Client: My target is peptidyl-tRNA hydrolase from Gamasina, and I have a 67-residue minibinder for it.

Target: MEVLRDASFWTGVSVGVGSCAALGLLCAFRPRIGNFLPLRWFSSTAVRFADRMLGRDTKMVFVVRTDCKMQKGKIAAQCCHAAVMAYKRSVEEESPFLKPWEMSGQPKIVCRVDSGEEMESVGSKARDLGLIVAVVRDAGRTQVVPGTRTVLGIGPGPIELINQCTSQLKLL

Starting binder: QSDWDKRERIEDKVFEFAAEQWKQQNPDGSPEEFQDIYNESRDESDPNSPYAKALYAVLEEEAEEQQ

Folding the sequences together gives this model.
């Protein structure tokens, strides 16, 4: 209770996660294949759900921020970047959904959101579900500042998982 | 959510670092040109790419700040 909310405890957890993320970026857009996960983390429901996702229909979804007011040609280019990025990540991480998606014609759906906050929420949920999420950053500003995140490319992955984070979104 | 924010903050810094380095080397270059180059290097995972160089620099800086 109070110990779990102690700032010192959460600082230790945050540092551990940060260090793992840093090391992971050097080696690890590849999924770690193995039976090594804590037994408490492996629920029978989670294992059964993951097994059911193999062999299911797949898609890739793009999430476009309309509040950025990009012209149609730029939207198209940004989605192309997202698709290539997500594809390369899928190859690098050896995604089991890549080959089924390729064999089914690489279906792609473009959705929209009205704010960056909404896009970040979708991206966060998609990544938490284990989906590949590519984030396109726009350098259209003339000075060196952090780039605006304009488009997500999600997947390729099982339709059921992707729908959990995108089904509330309108098509572009 | 917390993991998303931390990872994307690092990615923001990587983008900024790469943009700054590219601008120093290409003072007459356009932002669109940088964006095309950056996205390509990100996807190639080349250790000598602008992305990889920026990533290593940012991760080293983050590790030092955590001391």
């Amino acid at each position: 209770m109070e110990v779990l909310r102690d700032a010192s405890f959460w600082t230790g957890v945050s540092v551990g996660v940060g260090s793992c993320a840093a090391l992971g970026l050097l080696c690890a857009f590849r999924p770690r294949i193995g039976n090594f996960l804590p037994l408490r983390w492996f629920s029978s429901t989670a294992v059964r759900f993951a097994d059911r996702m193999l062999g299911r229909d797949t898609k890739m979804v793009f999430v476009v921020r309309t509040d950025c007011k990009m012209q149609k040609g730029k939207i198209a280019a940004q989605c192309c970047h997202a698709a290539v990025m997500a594809y390369k990540r899928s190859v690098e991480e050896e995604s089991p959904f890549l080959k089924p998606w390729e064999m089914s014609g690489q279906p792609k759906i473009v959705c929209r959101v009205d704010s960056g906050e909404e896009m970040e929420s979708v991206g966060s949920k998609a990544r938490d579900l284990g989906l590949i999420v590519a984030v396109v950053r726009d350098a259209g500003r003339t000075q060196v500042v952090p780039g605006t995140r304009t488009v997500l490319g999600i997947g390729p992955g099982p339709i059921e998982l992707i729908n959990q984070c995108t089904s509330q979104l309108k098509l572009l | 959510q917390s993991d998303w924010d931390k990872r994307e903050r690092i990615e923001d810094k990587v983008f900024e670092f790469a943009a700054e380095q590219w601008k120093q080397q290409n003072p007459d270059g356009s932002p669109e040109e940088f964006q095309d180059i950056y996205n390509e290097s990100r996807d190639e995972s080349d250790p000598n790419s602008p992305y990889a160089k920026a990533l290593y620099a940012v991760l080293e800086e983050e590790a030092e700040e955590q001391q």

What is the site like?

Consultant: It combines helices, strands and loops. The binder's first helix lies by target R127, R137 and R149, and its second by target Q78, H81 and M85. Every structure and binding outcome here is computed, not measured.

Client: In the first round, the binder edits are D to N at position 12 and D to E at 43. Is that a stronger binder?

Consultant: No, it is predicted to be far weaker, with no reliable placement on the target. Binder D12 forms salt bridges with target R137 and R149, while D43 has no steady contact. Losing the charge at 12 is the likelier cause, though the edits come together.

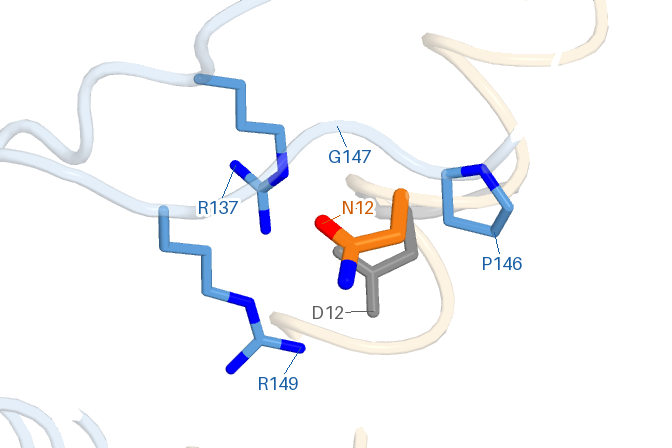
D to N at position 12, overlaid on the earlier pose near target R137 and R149, with the old side chain gray, the new orange and target residues blue. The close-ups each come from a single predicted structure, whose polar contacts are dashed; the text follows the consensus of the predictions, so the two can differ.

Client: How would D to F at position 12, E to V at 32 and Y to F at 51 change the interaction?

Consultant: They would weaken it greatly in the prediction, leaving the pose uncertain. Phenylalanine cannot replace D12's salt bridges. Binder E32 has no lasting contact and Y51 only grazes target F29, so suspicion again falls on position 12.

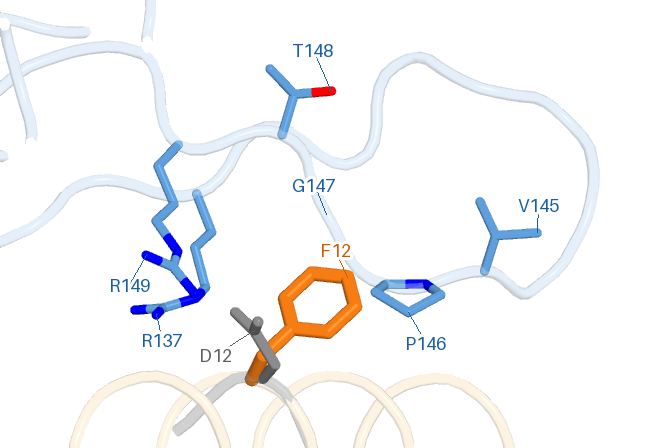
D to F at position 12, overlaid on the earlier pose near target R137 and R149.

Client: Evaluate K to Q at position 6 with F to Y at 15: better, worse or equivalent?

Consultant: A much worse binder, as modelled, with no dependable pose. Binder K6 makes no steady contact, but F15 packs against target R137, A139 and G147. Tyrosine's extra hydroxyl may not fit there.

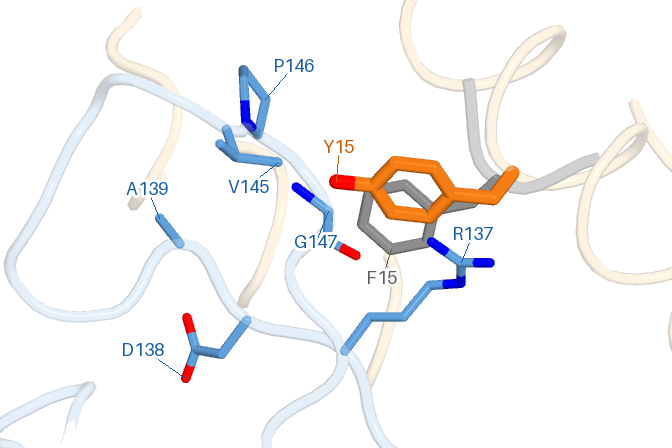
F to Y at position 15, beside target R137, A139 and G147.

Client: Would A to L at position 19 with R to E at 42 improve our hit?

Consultant: Yes, a predicted improvement, and this becomes the working design. Binder L19 brushes target P146, where alanine made no steady contact. Binder R42 packed on target M85, whereas E42 only skims M85 and E92. The pose shifts, and binder Q35 now packs on target H81. Removing a positive charge may suit this arginine-rich site, but neither edit can take the credit alone.

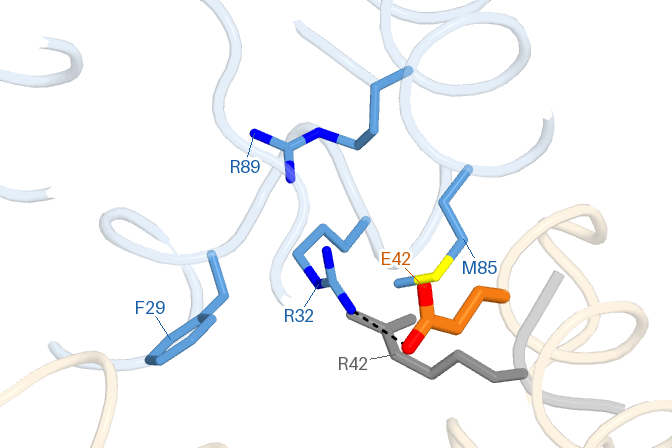
R to E at position 42, beside target R32, M85 and R89.

Client: Do R to M at position 7 and E to P at 8 reduce affinity?

Consultant: Yes, predicted affinity drops sharply, and no convincing complex emerges. Binder R7 packs on target F29 and R127, and E8 forms salt bridges with target R127 and R137. Proline removes that charge and probably distorts the helix.

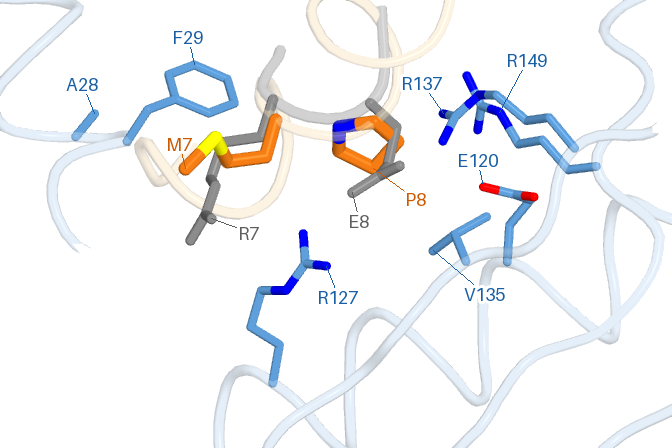
R to M at position 7 and E to P at 8, overlaid on the earlier pose near target F29, R127 and R137.

Client: Would you expect E to V at position 16 with K to L at 23 to bind less well?

Consultant: No, comparable binding is expected, so the working design stays. Neither original residue holds a steady contact. Binder V16 grazes target P146 and G147, and L23 stays clear. A shifted pose brings binder L19 against target A139, with no evident benefit.

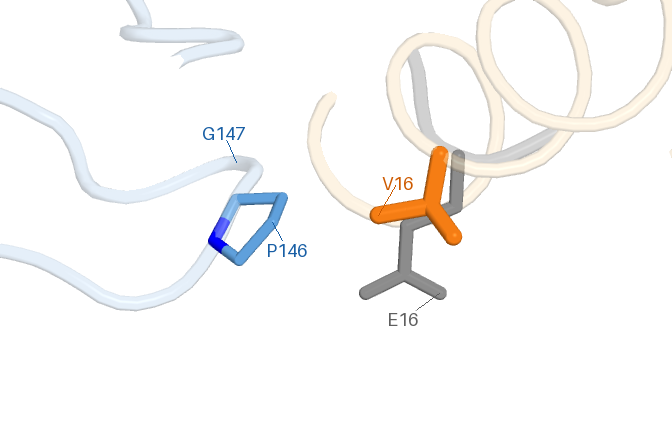
E to V at position 16, beside target P146 and G147.

Client: Is a variant with E to L at position 8, S to Q at 45 and L to Q at 59 stronger?

Consultant: No, it is predicted to be weaker. Binder L8 still packs on target R149 but lacks E8's salt bridges. Binder Q59 gives up leucine's packing on target L25 and L26, and position 45 remains out of contact. As the pose moves, binder W4 loses its hydrogen bond to target E120. Binder E11 gains a salt bridge with target R137, apparently too little to compensate.

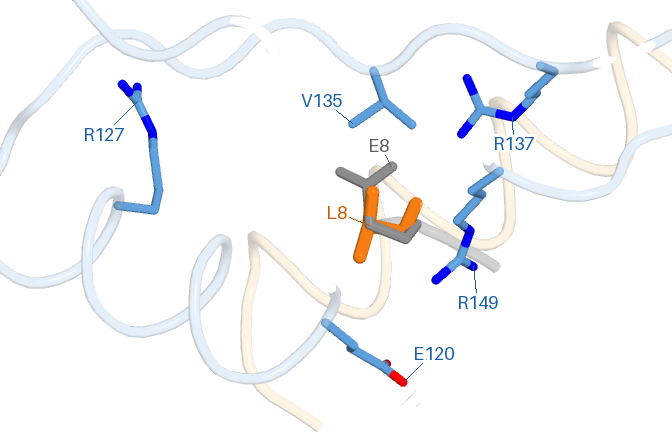
E to L at position 8, beside target R127, R137 and R149.

Client: What would R to W at position 9, Q to M at 35 and N to A at 39 do?

Consultant: They would weaken modelled binding severely, leaving no trustworthy pose. Binder R9 hardly reaches target R149, but Q35 hydrogen-bonds to the backbone of target R137 and A139, and N39 to target H81. Methionine and alanine lack those amides, a plausible explanation.

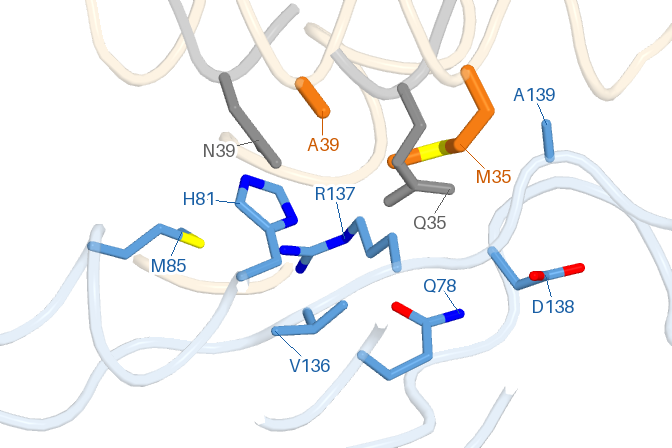
Q to M at position 35 and N to A at 39, beside target H81, R137 and A139.

Client: How do you rate F to V at position 34, E to Y at 42 and L to Q at 55?

Consultant: Far worse, by prediction, without a settled pose. The original residues only brush the target: F34 at A139, E42 at M85 and E92, and L55 at L26. Such light contacts don't explain the drop. Losing two hydrophobic side chains might unsettle the binder's own fold.

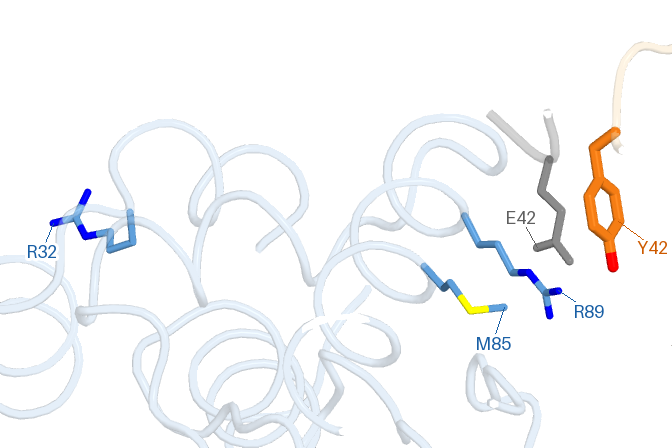
E to Y at position 42, beside target R32, M85 and R89.

Client: Would switching to E to A at position 11, Q to D at 35 and S to D at 45 help?

Consultant: No, it is a large predicted setback, with the placement unresolved. Binder E11 packs on target F29, which alanine may not reach, while S45 has no steady contact. Aspartate is shorter than Q35 and cannot donate a side-chain hydrogen bond, so it may miss the target backbone.

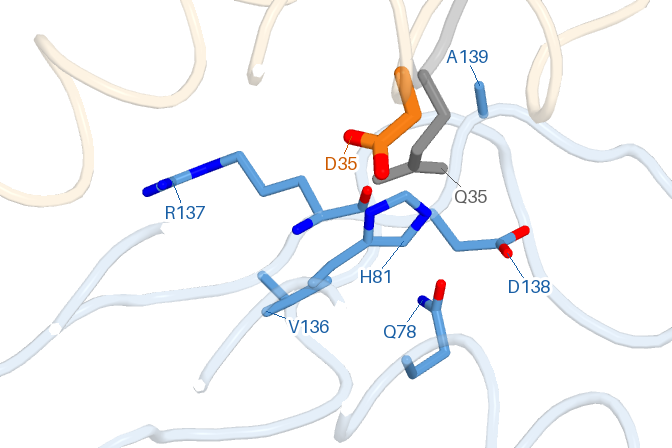
Q to D at position 35, overlaid on the earlier pose near target H81, R137 and A139.

Client: Do E to W at position 11 and D to T at 12 lower affinity?

Consultant: Yes, computed affinity falls steeply, and the pose is unreliable. Threonine cannot keep D12's salt bridges to target R137 and R149, and tryptophan may crowd target F29, where E11 packs. Either could be responsible.

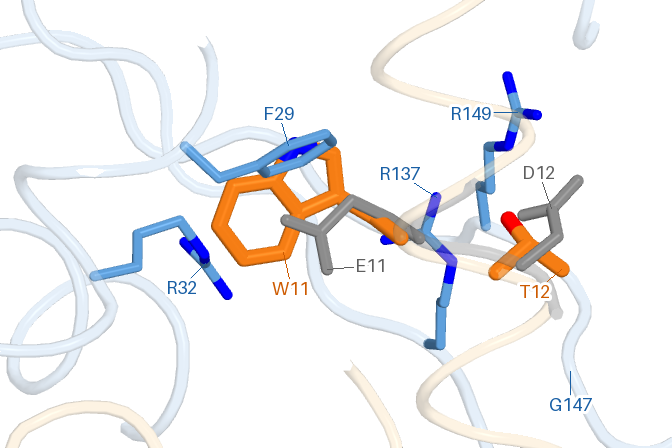
E to W at position 11 and D to T at 12, overlaid on the earlier pose near target F29, R137 and R149.

Client: Should I anticipate weaker binding from E to A at position 11 with E to F at 42?

Consultant: Yes, much weaker binding is anticipated, with no credible pose. Binder E11 rests on target F29, and E42 lightly meets target M85 and E92, which hardly explains so large a loss. Removing two acids near a positively charged surface may matter.

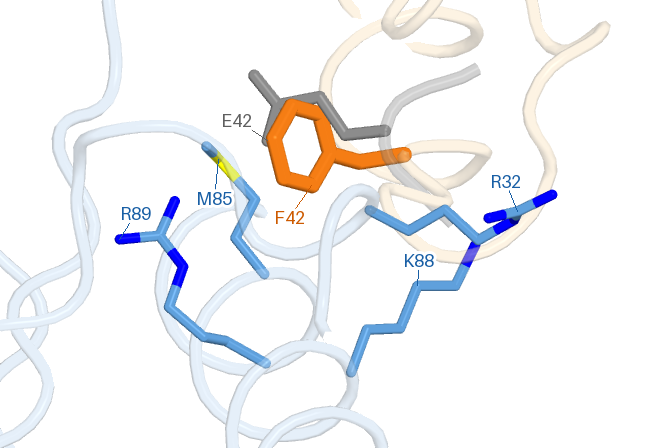
E to F at position 42, beside target R32, M85 and K88.

Client: Do S to K at position 45 and L to M at 55 make a stronger binder?

Consultant: No, it is predicted to be equivalent, and the working design stands. The pose shifts, and binder K45 forms a salt bridge with target E92, where serine had no steady partner. Position 55 trades a light touch on target L26 for one on F29. An exposed salt bridge often adds little, since water competes for both charges.

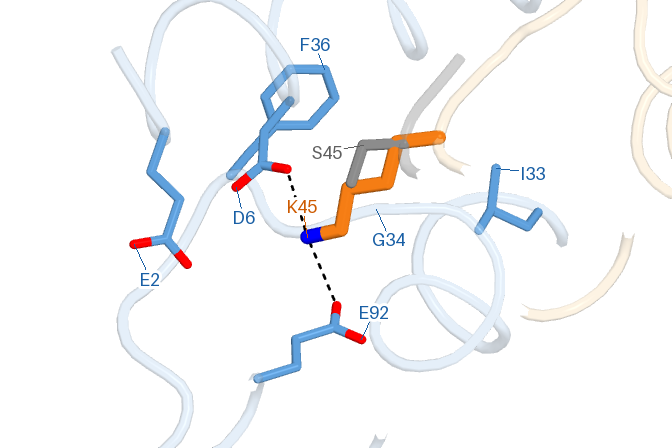
S to K at position 45, beside target E92.

Client: How would R to I at position 7, F to E at 15 and Q to F at 67 affect binding?

Consultant: They would greatly weaken it in the model, which finds no secure placement. Binder R7 lies against target F29 and R127, and Q67 makes no steady contact. Glutamate at 15 removes the ring that covers target R137 through A139 and G147, my main suspect.

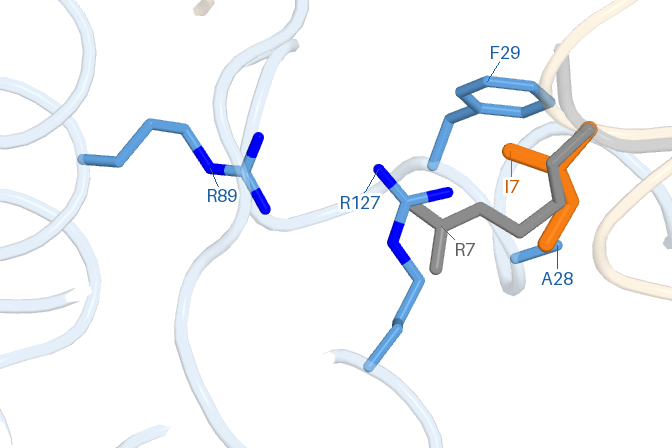
R to I at position 7, overlaid on the earlier pose near target F29 and R127.

Client: Is F to N at position 15 with E to D at 40 better, worse or equivalent?

Consultant: Much worse in the prediction, with the pose in doubt. Binder E40 scarcely meets target K88, and aspartate keeps its charge. Small, polar asparagine probably cannot replace F15's broad packing on the target loop.

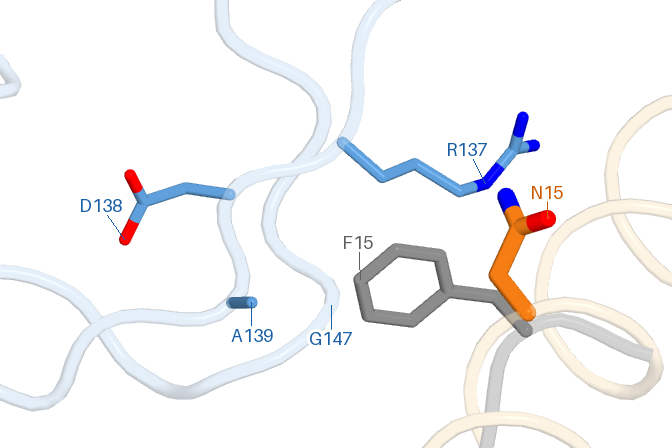
F to N at position 15, overlaid on the earlier pose near target R137, A139 and G147.

Client: Would R to W at position 7, D to E at 43 and Q to V at 66 improve our hit?

Consultant: Yes, a large predicted improvement, giving a new working design. Binder R7 sat near the like charges of target R89 and R127, whereas neutral W7 packs on target A28. Binder D43 lay near acidic target E92. In the shifted pose, the longer E43 hydrogen-bonds to target H81, packs on H81, V84 and M85, and makes a backbone hydrogen bond with K88. Position 66 has no steady contact either way. Positions 7 and 43 probably drive the gain, though neither is isolated. E43 also appeared in the first round, which points further to D12 as the cause of that loss.

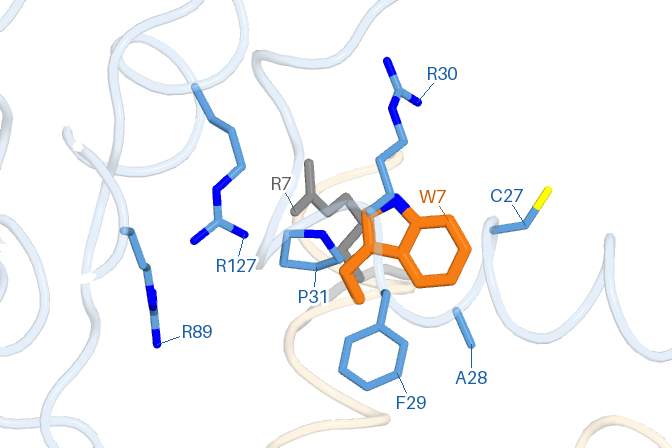
R to W at position 7, beside target A28, F29, R89 and R127.

Client: Which design is best overall?

Consultant: That one, which carries L19, E42, W7, E43 and V66. Its interface is confidently modelled, and it is predicted to bind far better than the start.

Final binder: QSDWDKWERIEDKVFEFALEQWKQQNPDGSPEEFQDIYNESEEESDPNSPYAKALYAVLEEEAEEVQ

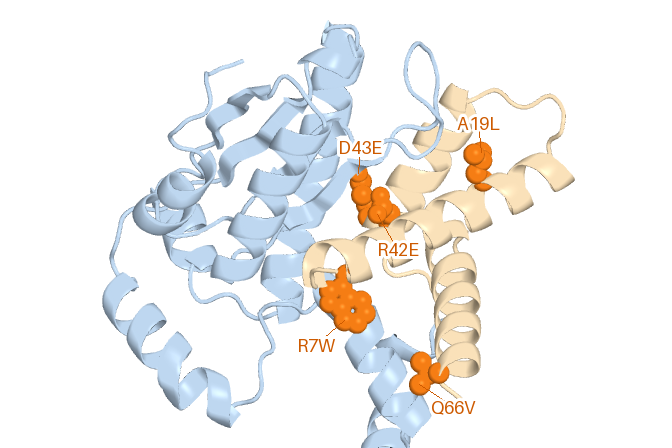
The final complex, with the target pale blue, the binder pale orange and side chains that differ from the start as orange spheres.

Client: What does this target want from a binder?

Consultant: The predictions favor acids facing its arginines: binder E8 against target R127 and R137, and D12 against R137 and R149. In the final model, binder E11 and E42 also pair with target R32, and binder E32 with target R141.

They favor aromatic packing from the binder's first helix, with W4, never edited, against target V133 and V135, W7 on A28, and F15 on the loop around A139. On its second helix, they favor amides at 35 and 39 and glutamate at 43, bonding to target Q78, H81 and the backbone at R137 and A139. On its third, L55 and L59 meet the hydrophobic patch of target L25 and F29.

Most edits came in groups, so the cautions are inferences. Avoid neutralizing binder positions 8, 11 or 12, replacing F15 even with tyrosine, removing the amide at 35, or putting an aromatic at 42. Extra contacts at the edge, from positions 16 or 45, bring no predicted gain.